# Reshaping a minibinder for Chromobox protein like protein 5

The target, Chromobox protein like protein 5 from Attini: MKDDSRIQGFKRELEADKILGSADDNGKLMYLMQWKGTDAVDMVSASEANAKCPQIVIRFYEERITWKRAKVKP

The starting binder, 87 residues long: SNLKIQLLYLFYILALLANYGKADDPLVKAFKKEILKQLKEDKKFRENAIEYYKSNYDKIVKELKKRYGDKFDEEEFKKVAEEILNQ

Predicted structure:
Amino acid sequence: MKDDSRIQGFKRELEADKILGSADDNGKLMYLMQWKGTDAVDMVSASEANAKCPQIVIRFYEERITWKRAKVKP
Amino acid sequence: SNLKIQLLYLFYILALLANYGKADDPLVKAFKKEILKQLKEDKKFRENAIEYYKSNYDKIVKELKKRYGDKFDEEEFKKVAEEILNQ
């Protein structure tokens, strides 16, 4: 039975936990998403993640970008 | 129902796009491209974002300074936000 492909991504209706990584699928930005309430991970499009859980997307970039003003902690 | 929250998140994203230090980072370039596409495809959201930005600029900057502290460059944020919103 291959029904896992039908209940994936935001169709799970679970709260997003964090983005584990990113990939480029022929110019389409994708995120590997970890979900609360399950061990499942799957790929979601950046467009859908930006719309449905932008706080998760923001946290991913906050933790991974090199800041132009990388200041030493005062 | 959550338009104000979505607009706030957009401005966090614009702050990230304005303040990253590796100009040729392919991940950040892809992120920017996706944000530009979203704004182009949702004219109502884009118009709401422009109006909110103009009407609430000082509040937006105050919130961004609270979140990012000394990492936040207001002049660069203004430049990037206006570039992206007025595509």

The site spans the target's helical stretch from A46 to R64, nearby strand residues such as L29, and a following loop containing W67 and K68. All structures and effects here are computed predictions, plausible but untested. Each mutant is compared with the baseline, the best design so far. Residues are the binder's unless assigned to the target.

## 1. I13L, L16A, Y68R, F72M

Q: I13 and L16 in helix 1 touch target I58, L16 and Y68 meet target E62 and W67, and F72 makes a backbone bond with target R69. Is this mutant expected to keep, gain or lose binding?

A: It is likely to lose a great deal. The binder shifts, and L13 reaches target N50 and P54. R68 pairs with target E62, but positions 16 and 68 abandon target W67, and M72 loses contact. Uncovering that tryptophan probably costs hydrophobic burial.

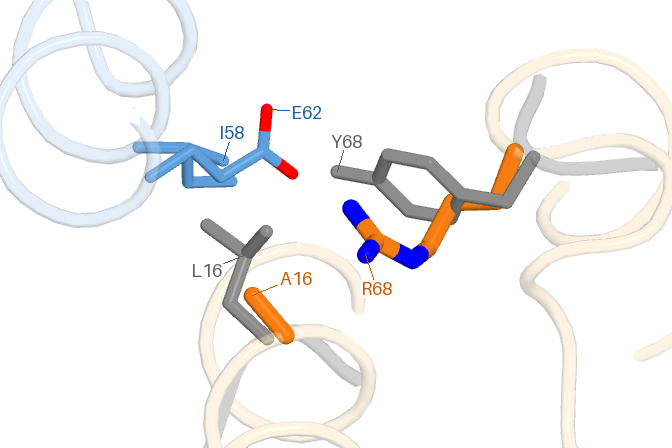
L16A and Y68R near target I58 and E62, with the old binder laid onto the new pose; old side chains are gray, new ones orange and target residues blue. Each close-up shows one of several predicted models, with close polar atoms joined by dashes; the text follows the consensus of the predictions, so the two can differ.

## 2. Y9D, L36I

Q: Y9 in helix 1 lies against target P54, Q55 and I58, while L36 has no lasting contact. What is the predicted effect on binding?

A: None, so the baseline stays. D9 keeps those neighbors and hydrogen-bonds to target Q55, perhaps making up for the lost ring.

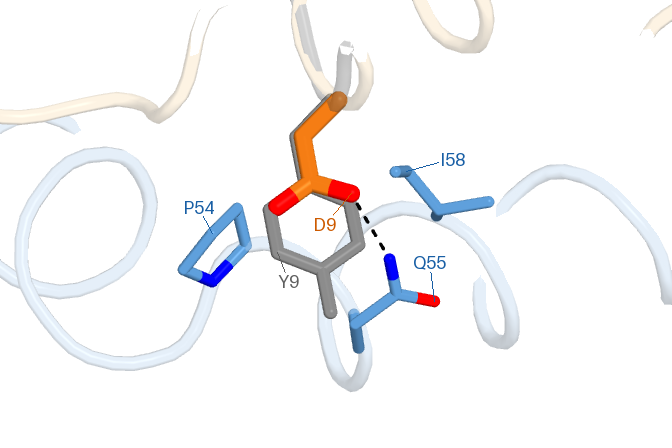
Y9D beside target P54, Q55 and I58.

## 3. N19K, R67L

Q: N19 in helix 1 touches target W67 and pairs backbones with target K68. R67 in helix 3 forms a salt bridge with target E62. Do these replacements undermine what the baseline does well?

A: Yes, severely, in the prediction. No reliable placement emerges, so contacts cannot explain it. Leucine cannot make the salt bridge, and lysine near target K68 may be repelled.

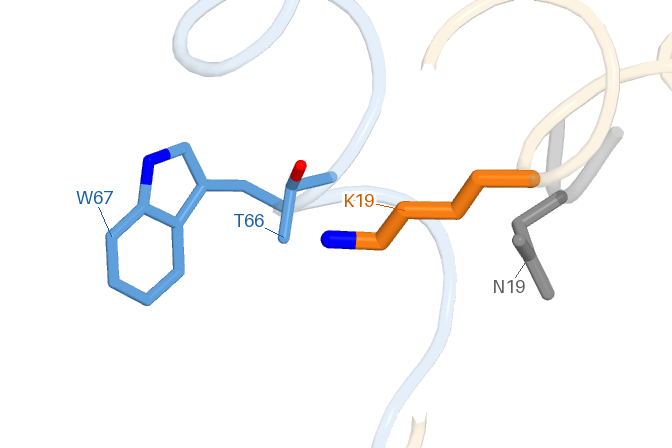
N19K with target T66 and W67.

## 4. A30G, F31L

Q: In helix 2, A30 rests on target L29, and F31 on target V57 and Y61. Does this mutant lose affinity?

A: Yes, predicted affinity falls. G30 only grazes target L29, and L31 no longer reaches target V57. The smaller residues probably leave this hydrophobic patch underfilled.

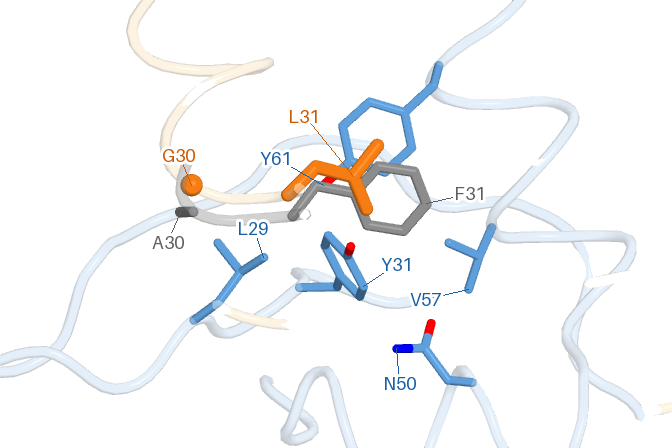
F31L and A30G near target L29, V57 and Y61.

## 5. I13Y, N19F, G21K, A30G

Q: I13 touches target I58, N19 target W67, and A30 target L29. N19 and loop residue G21 pair backbones with target K68 and T66, respectively. Does this mutant hold on more tightly?

A: Seemingly yes, by prediction, and it becomes the baseline. Y13 spreads across target N50, P54, V57 and I58 and hydrogen-bonds to that asparagine's backbone. F19 and K21 preserve the backbone pairing, and K21 also leans on target T66 and K68. G30 has little contact. Broader coverage probably helps, though no replacement can take sole credit.

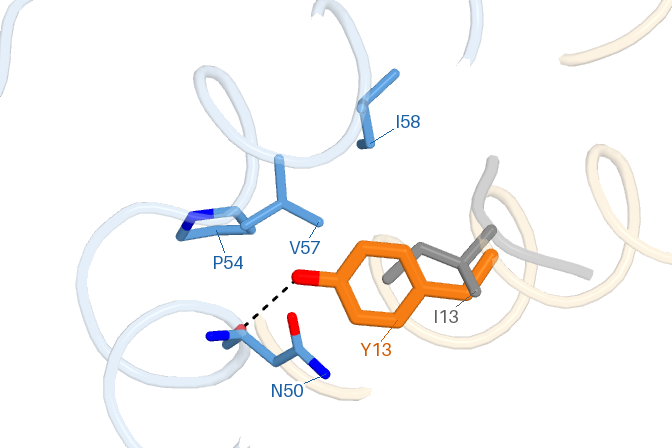
I13Y among target N50, P54, V57 and I58.

## 6. L16A, F19N

Q: L16 touches target I58 and W67, while F19 touches that tryptophan and pairs backbones with target K68. Should this mutant keep, gain or lose binding?

A: It is likely to lose binding. N19 retains the contacts of F19, but A16 merely brushes its neighbors. Alanine seems too short to bridge the target's helix and loop.

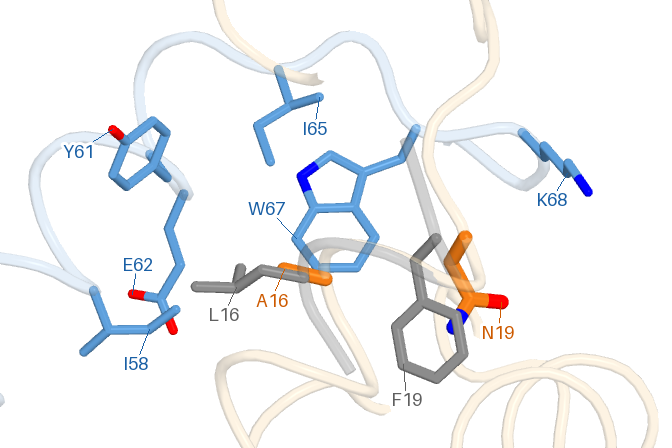
F19N and L16A near target I58, W67 and K68.

## 7. L16P, F19H

Q: Again, L16 spans target I58 and W67, and F19 meets target W67 and K68. What verdict describes the predicted change in binding?

A: Decline, and a steep one. H19 keeps its partners, but P16 loses target I58, and F72 loses its bond to target R69. Proline lacks a backbone NH and may distort helix 1.

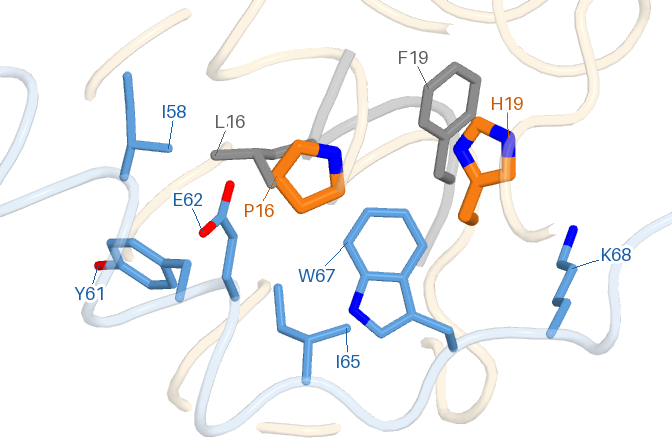
F19H and L16P near target I58, W67 and K68.

## 8. L27F, F31W, K33L, R67F

Q: In helix 2, L27 touches target F60, Y61 and R64, F31 touches target V57 and Y61, and K33 skims target G27. R67 pairs with target E62. Does this mutant undermine the baseline?

A: Yes, predicted binding suffers greatly. F27 and W31 enlarge the side chains without finding new partners, and L33 makes no contact. F67 meets target I58, while both it and Y68 let go of target E62. Deserting that acid is a plausible cost.

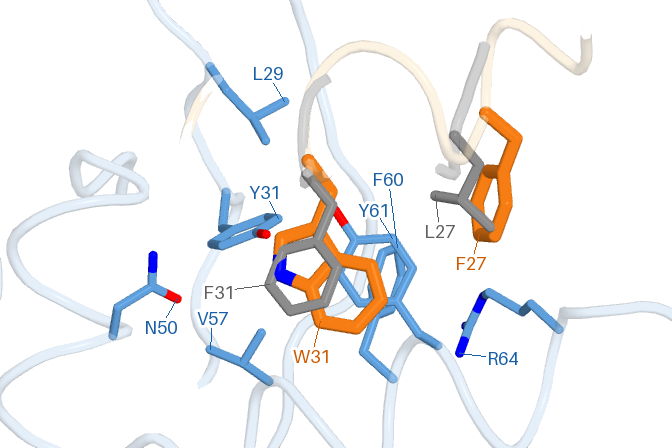
L27F and F31W near target V57, F60, Y61 and R64.

## 9. Y9E, Y13I, K21G, L64Y

Q: Y9 and Y13 cover target P54 and I58, Y13 also bonds to target N50, and K21 holds target T66. L64 has no steady partner. Is affinity lost?

A: Yes, the predicted loss is large. The binder moves, taking E9 and I13 to target Y61, while G21 and F19 release the target's loop. I13 and G21 both sat in the original pose in the starting design, so the combination may be responsible.

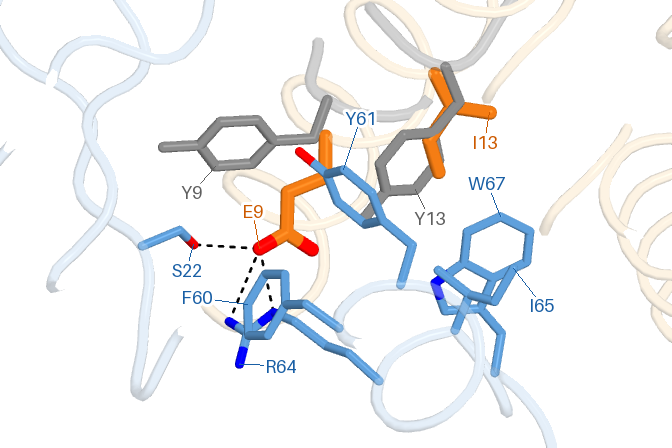
Y13I and Y9E near target S22 and Y61, with the old binder laid onto the new pose.

## 10. K21I, E34S, Y68K, D73Y

Q: K21 holds target T66 and K68, E34 touches target A46, Y68 meets target E62 and W67, and D73 pairs with target R69. Does this mutant grip more tightly?

A: Seemingly not; its predicted grip loosens sharply. I21 and Y73 lose contact, and S34 only skims target L29. Binder K68 forms a salt bridge with target E62 but misses target W67. Much of the hold on the target's loop goes, which probably matters.

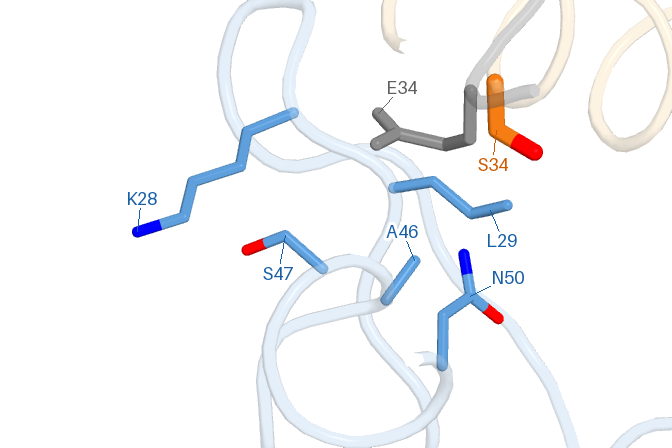
E34S near target L29, A46 and S47.

## 11. K4L, Y9L, F19A, L27E

Q: K4 has no steady contact, Y9 touches target P54 and I58, F19 meets target W67 and K68, and L27 lies against target F60, Y61 and R64. Is binding expected to hold, rise or fall?

A: It is likely to fall a long way. L9 keeps its neighbors, but A19 loses the backbone pairing. E27 bonds to target S22 and R64 while leaving target F60. The new polar bonds apparently cannot offset the losses.

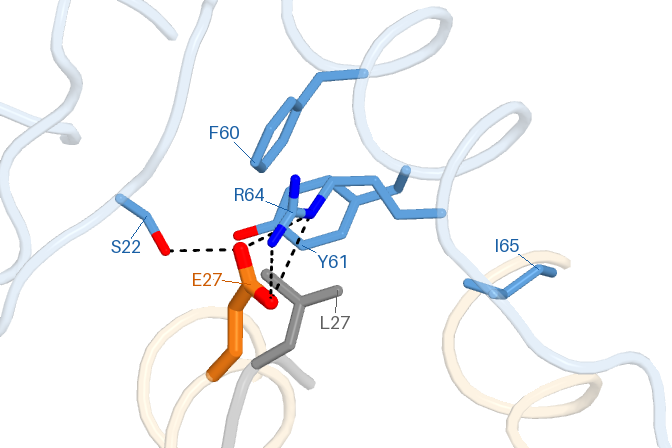
L27E near target S22, F60, Y61 and R64.

## 12. A18S, F72Y

Q: A18 in helix 1 grazes target K68, and loop residue F72 makes a backbone bond with target R69. What happens to predicted binding?

A: Decline. S18 remains marginal, Y72 loses its bond, and L16 slips off target W67. The added hydroxyls may disturb the binder's own packing, though the contacts leave the cause unclear.

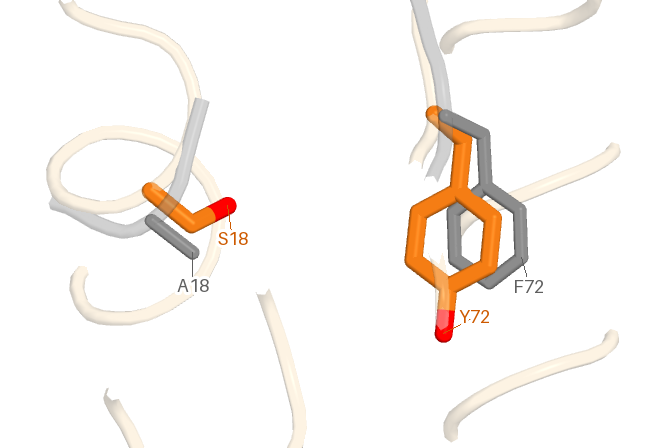
F72Y and A18S, with no target residue close enough to draw.

## 13. F31L, K33D

Q: F31 covers target V57 and Y61, and K33 skims target G27. Do these replacements undercut the baseline?

A: Yes, predicted binding weakens. D33 has no contact, and L31 misses target V57, as in mutant 4. The repetition suggests that this position needs phenylalanine's reach.

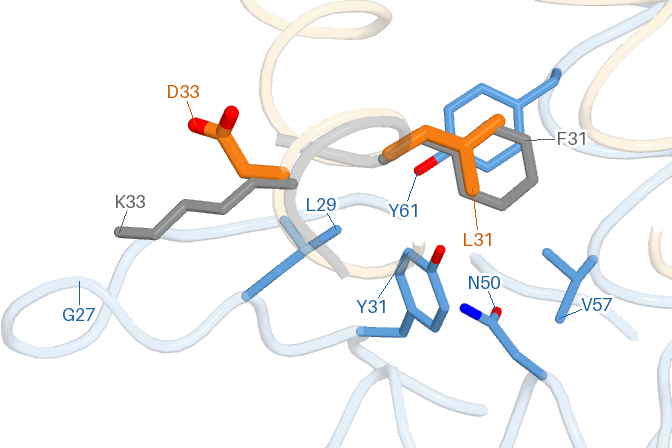
F31L and K33D near target G27, V57 and Y61.

## 14. Y20A, K71R

Q: In the binder's loops, Y20 touches target I65 and K71 touches target W67. Does this mutant lose affinity?

A: No, it gains predicted affinity and becomes the baseline. A20 still meets target I65, so the ring looks dispensable. R71 keeps target W67 and adds target K71, while D70 now bonds to the backbone of target V72. The longer hold on the loop may explain the gain.

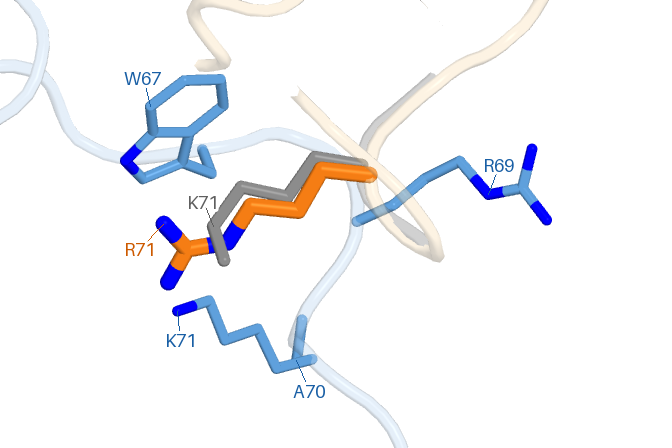
K71R near target W67, R69, A70 and K71.

## 15. K21A, F31Y, Y68N, E76R

Q: K21 holds target T66 and K68, F31 covers target V57 and Y61, and Y68 meets target E62 and W67. E76 in helix 4 pairs with target K68. Is this mutant's hold tighter?

A: Seemingly not; it is predicted to be far looser. A21 keeps its backbone bond and Y31 gains a bond to target N50, but Y13 loses some packing and N68 loses contact. R76 puts a positive charge beside target K68, probably turning attraction into repulsion.

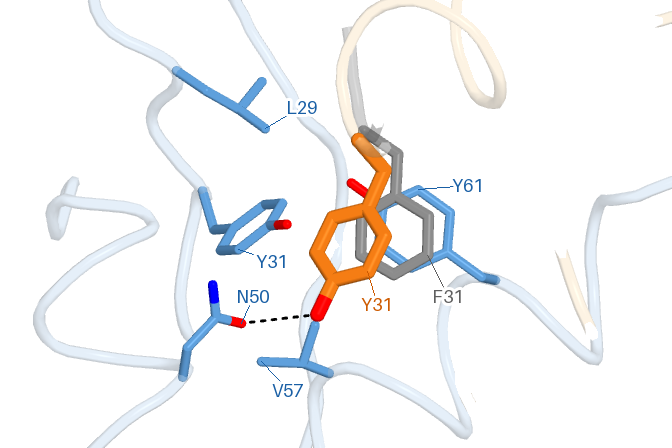
F31Y near target N50, V57 and Y61.

## 16. L27F, R71Q

Q: L27 touches target F60, Y61 and R64, and R71 touches target W67 and K71. Should we expect binding to be kept, gained or lost?

A: Some is likely to be lost. F27 leaves target R64, Q71 leaves target K71, and D70 releases target V72. This supports a role for arginine at 71, although L27F may share the blame.

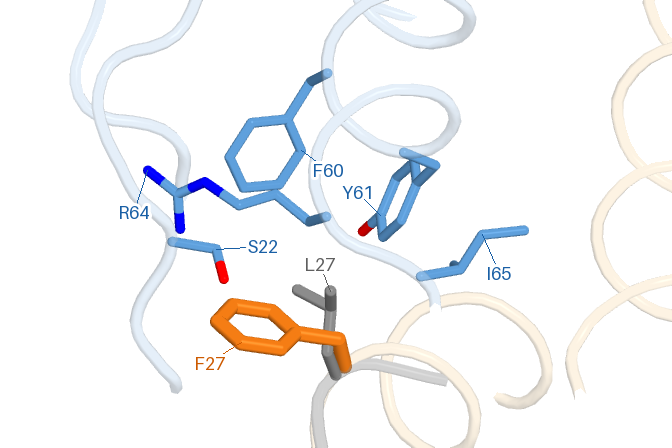
L27F near target F60, Y61 and R64.

## What this target wants from a binder

Mutant 14 is the best design overall, with predicted binding far better than at the start. It carries I13Y, N19F, Y20A, G21K, A30G and K71R.

Its sequence: SNLKIQLLYLFYYLALLAFAKKADDPLVKGFKKEILKQLKEDKKFRENAIEYYKSNYDKIVKELKKRYGDRFDEEEFKKVAEEILNQ

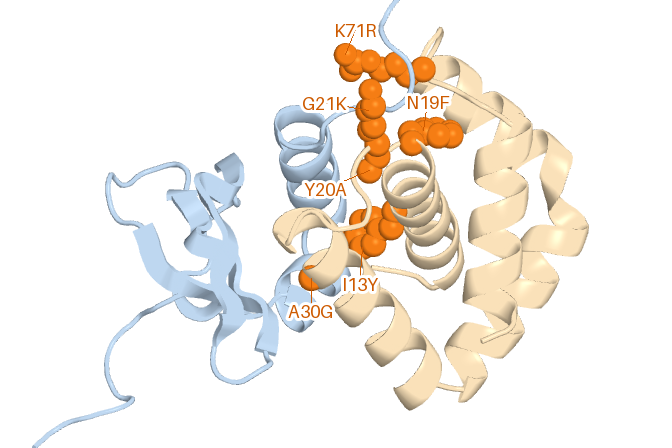
The final complex, with the target pale blue, the binder pale orange and side chains that differ from the start as orange spheres.

Every mutant combines replacements, so preferences at single positions are inferences. Along the target's helices, the predictions favor broad hydrophobic coverage: tyrosine at 13 across target N50 to I58, leucine at 16 between target I58 and W67, leucine at 27 against target F60 and Y61, and phenylalanine at 31 reaching target V57.

Along the target's loop, they favor backbone pairing through F19 and K21, with F72 retained and Y68 and R71 against target W67. Charges fare best when matched, with R67 facing target E62 and E76 facing target K68. Position 9 can accept aspartate, and 20 and 30 can be small.

The predictions argue against alanine or proline at 16, leucine at 31, losing the ring at 68, a nonpolar residue at 67 and a positive charge at 76. Larger rings at 27 or 31 show no benefit, and new polar bonds do not rescue mutants that give up packing and backbone pairing.